Sequence edits in a minibinder against amino-acid acetyltransferase

Target, amino-acid acetyltransferase: MDTAQQILDLIAPFVAEGRILPRTYAQISDNIADFVILEQSGIVIACAGLKNCQEGGMGEIYALAVSKNMQNQGISDKLMVKVMQKAKVDNFSKIFALSKHNALWFLKQGFVQMEISELPKNRQKLFDHQRNSSIFFKGITNAN

Starting binder: PAALKERYRGQVDFLAEHSPIFREVRRQYERLRRESGDEGKQSEEEVLRELLGYYARYLEWRAQ

Modelled complex:
């Protein structure tokens, strides 16, 4: 089973719960370079997409999921380390995530909640006011 | 551990009395905690430490 299919299967329970927006196989496979993953024995147990907003040096975290059998083992923290590494490789100055359910976890990861006006201008136009997710931001230090 | 909690509480009390910005950030943090559904799952020390850390990061973001 290819990585894009494994990501689709991994996020499916969270999509069903309304915690992650649905995506097609094509949306994942065409954007597979966005994704960081964690594997155990060749199986994807955690994933997150980090897409270039094409504005402001900003990246958006999306489709962030950890397998339900792997929760409470520090896997989400390891996943965020990989996201931070990718953000540096991709030369983002700032990253953000939309979430309704994981506020405290994002705060523990060093994010701050800010308003829609802090999003890239073109991304503000796409904001879903009915869903009305909170927006969590983090600055990226690219000096190593 | 009781000494750390007392220090954090003292810092929070001082900031709450002297900083309108801290009071706004504290209200935001408390709202986010309630909305997460995890409000009862943290020790007081964890809450105080997280709030102070969040306030520091909030200020860093705003200074940019």
């Amino acid at each position: 089973m290819d990585t894009a299919q494994q990501i689709l299967d991994l996020i499916a329970p969270f999509v069903a719960e309304g915690r992650i927006l649905p995506r097609t196989y094509a949306q994942i496979s065409d954007n597979i370079a966005d994704f960081v993953i964690l594997e155990q024995s060749g199986i994807v147990i955690a994933c997150a997409g980090l897409k270039n907003c094409q504005e402001g040096g900003m990246g958006e975290i999306y489709a962030l999921a950890v397998s339900k059998n792997m929760q409470n083992q520090g896997i989400s923290d390891k996943l965020m380390v990989k996201v931070m590494q990718k953000a540096k490789v991709d030369n983002f100055s700032k990253i953000f995530a939309l979430s309704k359910h994981n506020a405290l976890w994002f705060l523990k990861q060093g994010f701050v909640q800010m308003e829609i006006s802090e999003l890239p201008k073109n991304r503000q136009k796409l904001f879903d006011h009915q869903r009305n997710s909170s927006i969590f931001f983090k600055g990226i230090t690219n000096a190593n | 551990p009781a000494a750390l909690k007392e220090r954090y509480r003292g810092q929070v009390d001082f900031l709450a009395e002297h900083s309108p910005i801290f009071r706004e950030v504290r209200r935001q943090y408390e709202r986010l905690r309630r909305e997460s559904g995890d409000e009862g799952k943290q020790s007081e020390e964890e809450v105080l430490r997280e709030l102070l850390g969040y306030y520091a990061r909030y200020l860093e973001w705003r200074a940019q």

All structures and binding effects described here are computed predictions, not laboratory measurements.

Problem: Is the binder edit Y54→F likely to strengthen binding?

Solution: No, it probably weakens it greatly. On binder helix 3, Y54 rests against target L107 and V112 and hydrogen-bonds to the backbone of target Q113. Phenylalanine lacks only the hydroxyl, yet the mutant cannot be placed reliably, suggesting that this bond anchors the binder. The starting design remains the current lead.

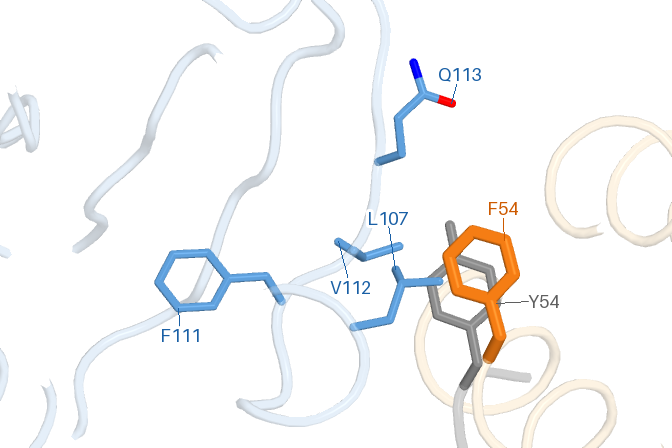
Y54→F near target L107, V112 and Q113, with the old side chain gray, the new orange and target residues blue. Throughout, dashed lines are the polar contacts of just the one model drawn; the discussion ignores those that don't recur across predictions.

Problem: Would W61→V be expected to strengthen the binder's grip?

Solution: No, predicted binding stays roughly level, so the lead keeps W61. This helix 3 tryptophan covers target K94, V112, M114, F137 and K138 and hydrogen-bonds to target E118. Valine loses that bond but keeps most of the packing and gains a backbone hydrogen bond with target K94. Contacts also shift elsewhere, and the changes may cancel.

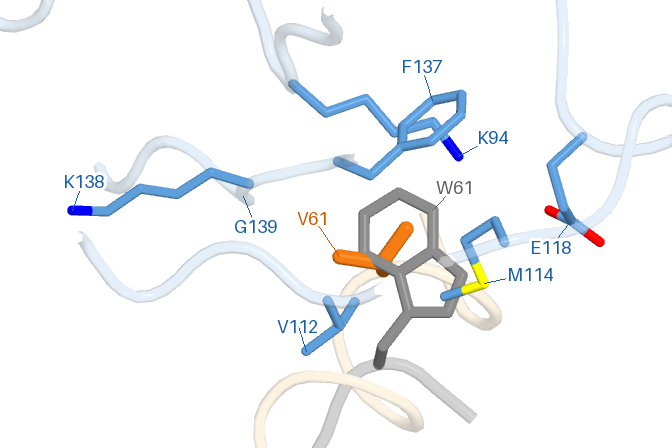
W61→V among target K94, V112, M114, E118 and F137.

Problem: Is the S36→R mutant predicted to be a stronger binder than the current lead, or a weaker one?

Solution: A far weaker one, by prediction. The small serine on binder helix 2 sits against target L104, whereas arginine leaves no dependable model of the complex. A long, charged side chain may fit poorly beside that leucine.

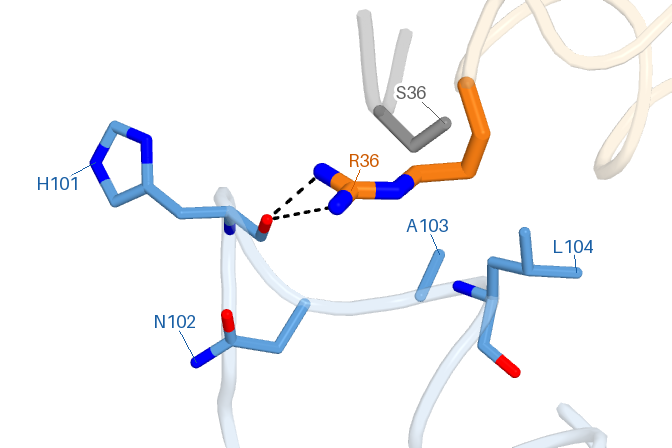
S36→R beside target A103 and L104.

Problem: Does E50→K make the binder less effective in the model?

Solution: Yes, much less effective. On binder helix 3, E50 forms a salt bridge with target K108. Lysine would bring like charges together, which may explain why the mutant's placement becomes uncertain.

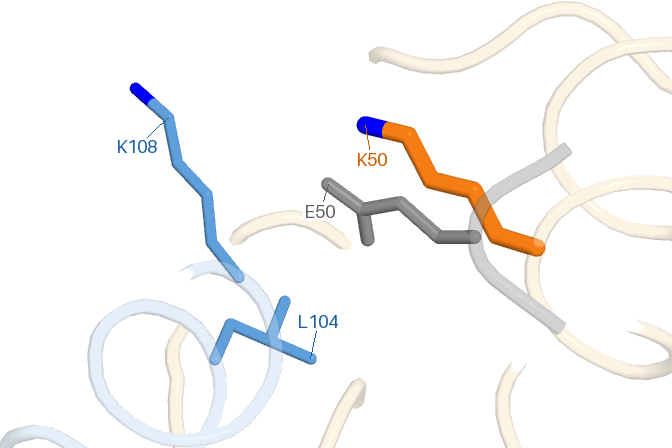
E50→K near target L104 and K108.

Problem: Is R57→N likely to strengthen binding?

Solution: Yes, likely, and the mutant becomes the current lead. The helix 3 arginine hydrogen-bonds to the backbone of target L107 and leans on target G110, while asparagine only grazes target G110 and V112. These sparser contacts do not explain the gain.

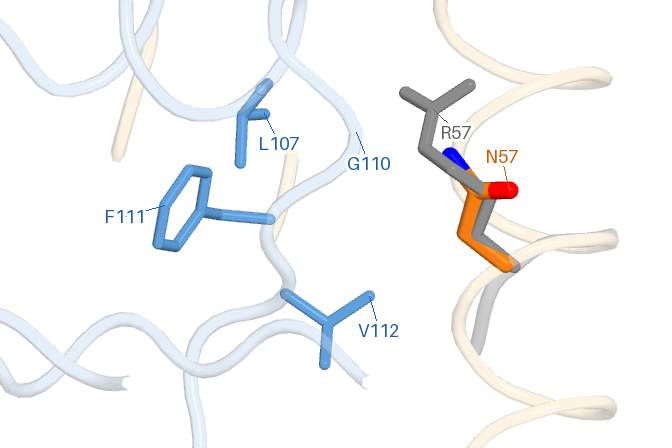
R57→N near target L107, G110 and V112.

Problem: Would Y58→F tighten the modelled grip?

Solution: No, predicted binding stays about where it was, and Y58 is retained. Either ring lies against target M114 from binder helix 3, so this hydroxyl, unlike that of binder Y54, appears dispensable.

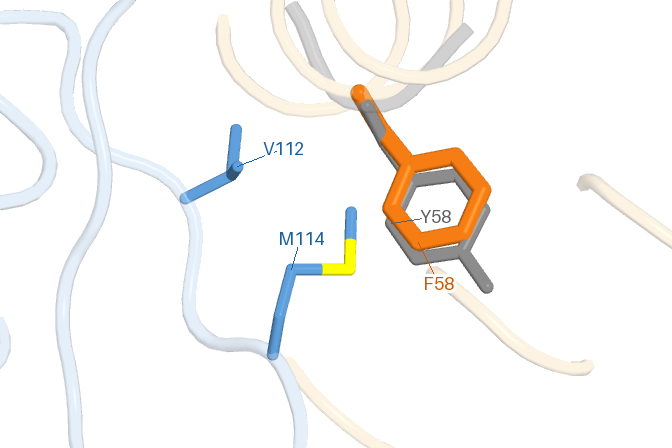
Y58→F beside target V112 and M114.

Problem: Which better describes the E24→K mutant: a stronger predicted binder than the current lead, or a weaker one?

Solution: A stronger one in the model, so K24 joins N57 in the lead. Neither side chain at this helix 2 position touches the target steadily. The charge reversal might act at a distance, but contacts offer no explanation.

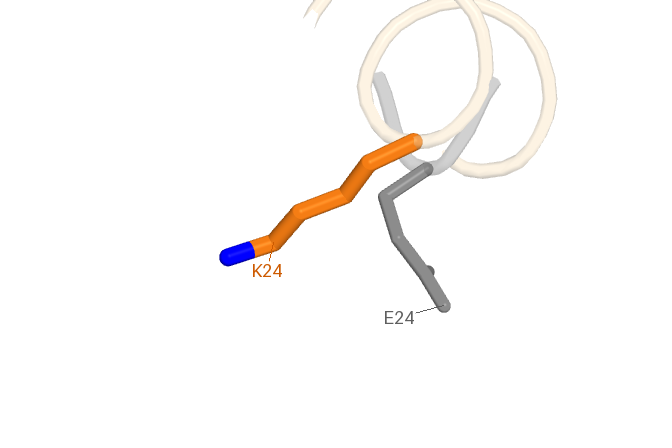
E24→K, with no target residue near enough to draw.

Problem: Does Q28→R + Y29→F + R33→M reduce predicted binding?

Solution: Yes, sharply. On binder helix 2, R28 keeps the hydrogen bonds to target Q113 and adds a salt bridge with target E115. Binder F29 still meets target L107, and M33 reaches target A103 as well as L104, which trades binder S36 for Q42. These contacts do not account for the drop, and no single edit can be blamed.

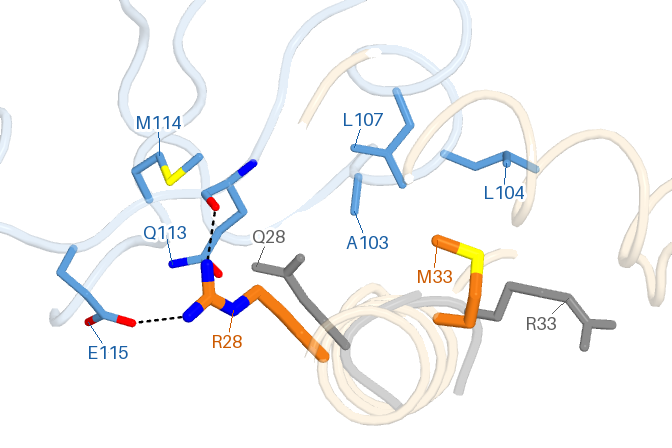
Q28→R + R33→M near target A103, L104, Q113 and E115.

Problem: Is L32→R likely to improve binding?

Solution: No, it probably weakens it severely. From binder helix 2, L32 nestles among target A103, L107, Q113 and F136. Arginine hydrogen-bonds to target Q113 and S134 but leaves F136, and binder Q28 and R31 each lose a bond to target Q113. Despite a new salt bridge from binder D38 to target K108, a larger side chain seems to unsettle this mostly nonpolar site.

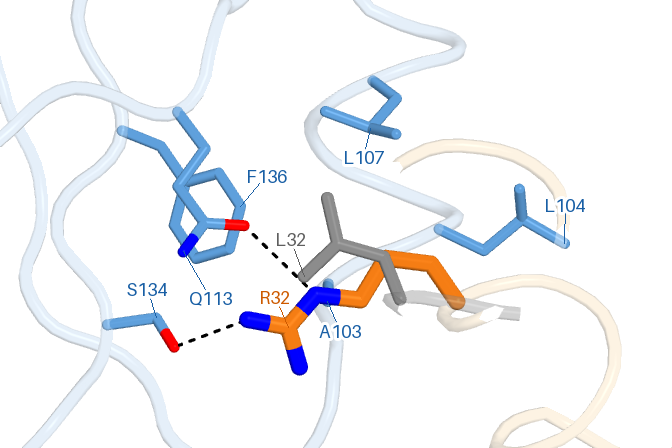
L32→R among target A103, L107, Q113, S134 and F136.

Problem: Would R31→A + D38→L + R62→M be expected to strengthen the hold on the target?

Solution: No, the predicted hold is far weaker. Alanine removes a hydrogen bond from binder helix 2 to target Q113, and methionine on helix 3 only brushes target M114, where arginine packs. Binder loop position 38 contacts target L104 either way. The edits' effects cannot be separated.

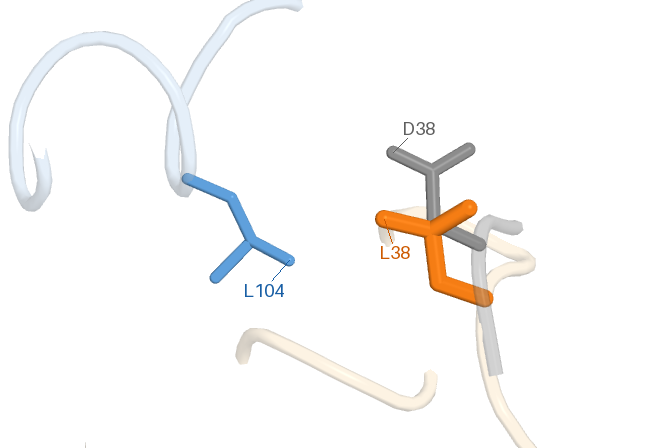
D38→L beside target L104.

Problem: Is the R33→F + Y54→M + R62→W mutant modelled as a stronger binder than the current lead, or a weaker one?

Solution: It is modelled as much weaker, with no trustworthy bound arrangement. In the lead, R33 meets target L104, Y54 bonds to the target backbone, and R62 meets target M114. Losing the tyrosine is a plausible cause, given Y54→F, but is not isolated here.

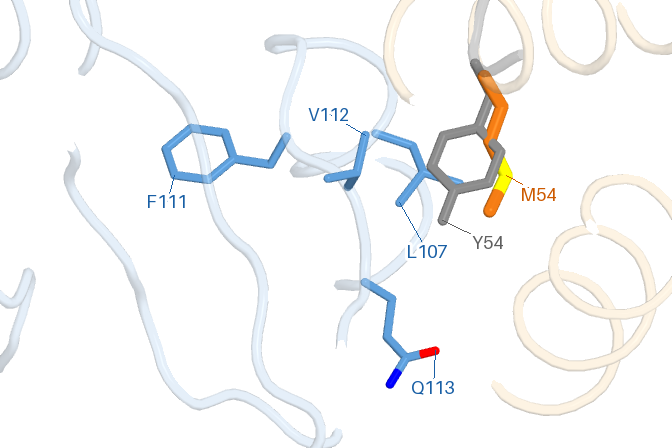
Y54→M, overlaid on the lead's pose, near target L107, V112 and Q113.

Problem: Does Y54→K leave the binder less effective in the prediction?

Solution: Yes, far less effective, and its position on the target is unresolved. Lysine presumably cannot reproduce tyrosine's pairing of a ring against target L107 and V112 with a hydroxyl at the Q113 backbone.

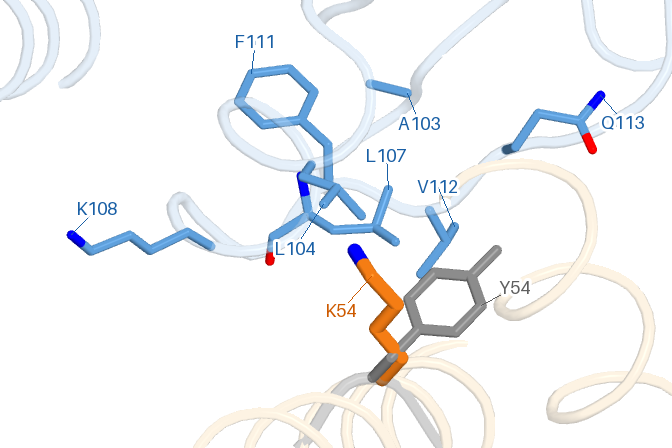
Y54→K, overlaid on the lead's pose, near target L107, K108, V112 and Q113.

Problem: Is Y29→N + L32→V + R33→E likely to strengthen binding?

Solution: No, it probably weakens it greatly, and no reliable complex emerges. The original helix 2 residues together cover target A103, L104 and L107. Shorter or more polar replacements may cover this hydrophobic patch poorly, though each edit's share is unknown.

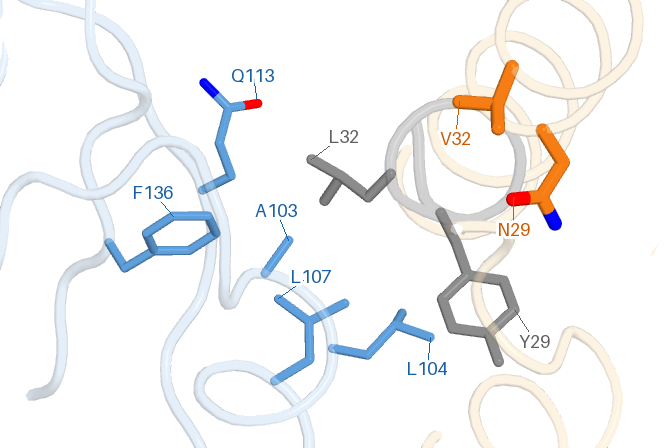
Y29→N + L32→V, overlaid on the lead's pose, near target A103, L104 and L107.

Problem: Would Y29→A firm up the modelled grip?

Solution: No, the predicted grip is much weaker. Binder Y29 lies against target L107, while alanine makes no lasting contact. This helix 2 position seems to need enough bulk to reach the leucine.

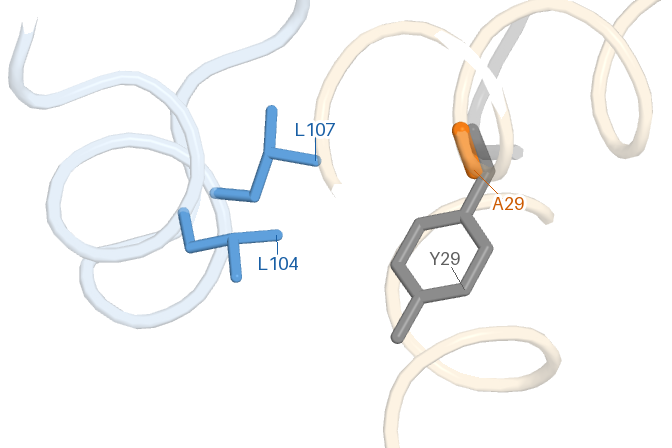
Y29→A near target L104 and L107.

Problem: Which better describes the Q42→E mutant: a stronger predicted binder than the current lead, or a weaker one?

Solution: Neither; it is predicted to bind about equally, and Q42 stays. This binder loop glutamine skims target L104, whereas glutamate forms a salt bridge with target K108. Charge pairs compete with water, which may explain the lack of benefit.

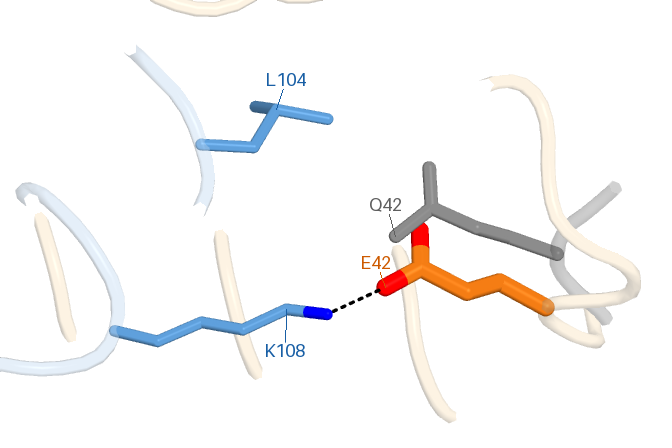
Q42→E near target L104 and K108.

Problem: Does L32→Y lower the computed binding strength?

Solution: Yes, greatly. Tyrosine touches the same target residues as leucine, but binder Q28 loses its packing and backbone bond at target Q113, and binder Y29 shifts from target L107 to L104. As with arginine, extra bulk appears to displace neighbours on helix 2.

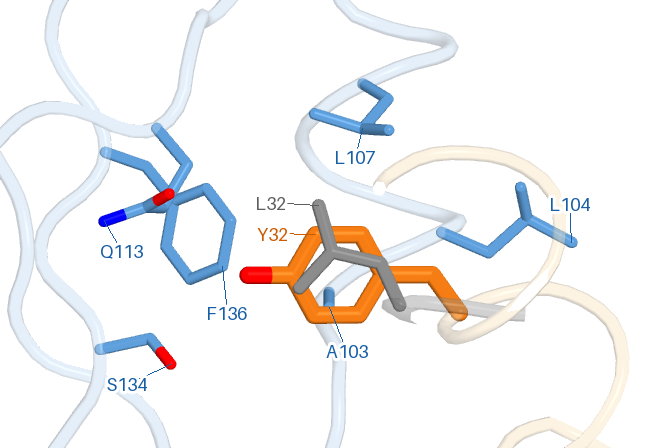
L32→Y among target A103, L107, Q113 and F136.

Problem: Is P1→S + E50→D + R62→K likely to improve binding?

Solution: Yes, likely, and all three enter the current lead. By this stage binder E50 has no stable target contact, and aspartate restores the salt bridge with target K108. Binder K62 keeps arginine's contact with target M114, while position 1 stays unengaged. Target L104 gains binder Y29 and loses S36. The bridge may help, but no edit is tested alone.

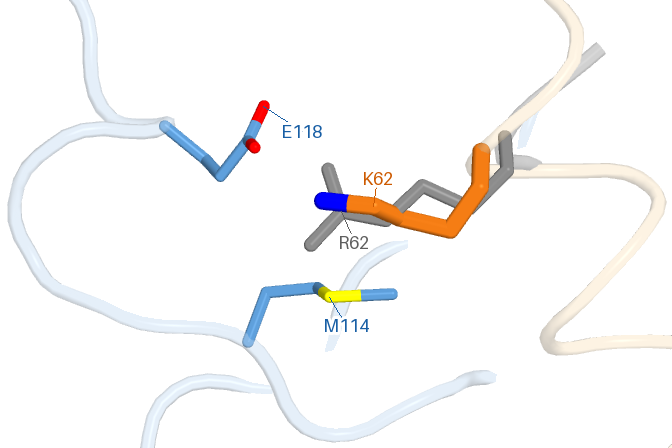
R62→K near target M114 and E118.

Problem: Would R33→K be expected to strengthen the grip?

Solution: No, predicted binding hardly moves, and the lead keeps R33. Both side chains rest on target L104 from binder helix 2, probably through their similar hydrocarbon stems.

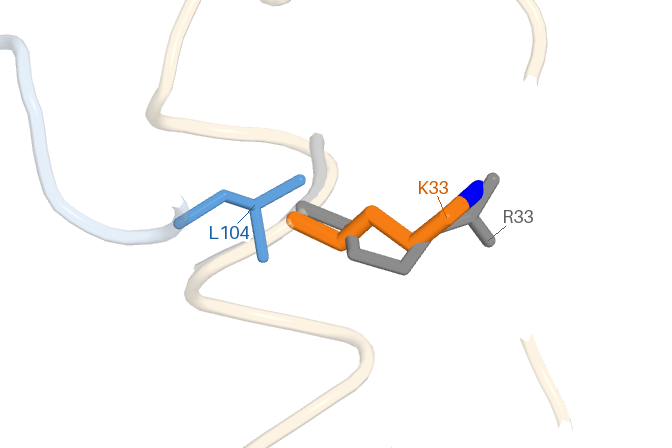
R33→K beside target L104.

Problem: Is the D38→G + D50→E + Y54→L mutant predicted to be a stronger binder than the current lead, or a weaker one?

Solution: A far weaker one, by prediction. Glycine in the binder loop scarcely reaches target L104, where aspartate packs, while glutamate keeps the bridge to target K108. Leucine still meets target L107 and V112 but cannot bond to the Q113 backbone. Binder Y29 also loses target L104, and binder K62 loses target M114. This fits a need for Y54 without singling it out.

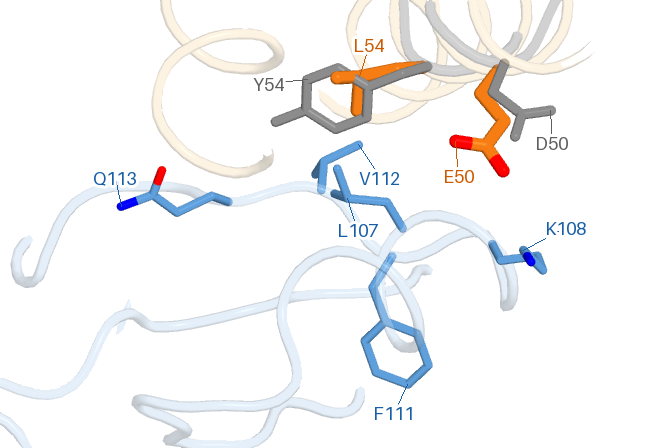
D50→E + Y54→L near target L107, K108, V112 and Q113.

The best design overall carries P1→S + E24→K + E50→D + R57→N + R62→K and is predicted to bind far better than the start.

Final binder: SAALKERYRGQVDFLAEHSPIFRKVRRQYERLRRESGDEGKQSEEEVLRDLLGYYANYLEWKAQ

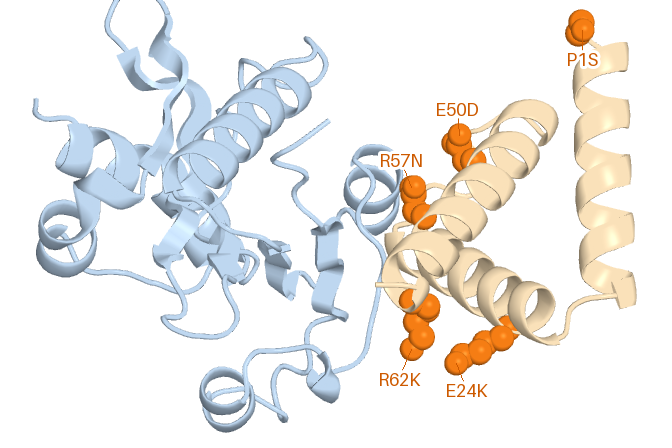
The final complex, with the target pale blue, the binder pale orange and side chains that differ from the start as orange spheres.

The predictions favor a binder that covers target L104, L107, V112 and M114 while hydrogen-bonding to target Q113 through binder Q28 and Y54. The clearest preferences in the binder are tyrosine with its hydroxyl at 54, a leucine-sized nonpolar residue at 32, a large side chain at 29, and an acid at 50 facing target K108. Asparagine at 57 and lysine at 24 are also favored, for unclear reasons. Other contact positions allow some choice: arginine or lysine at 33, tyrosine or phenylalanine at 58, and tryptophan or valine at 61. The models argue against replacing Y54, enlarging L32, trimming Y29 to alanine, or placing arginine at 36 or lysine at 50.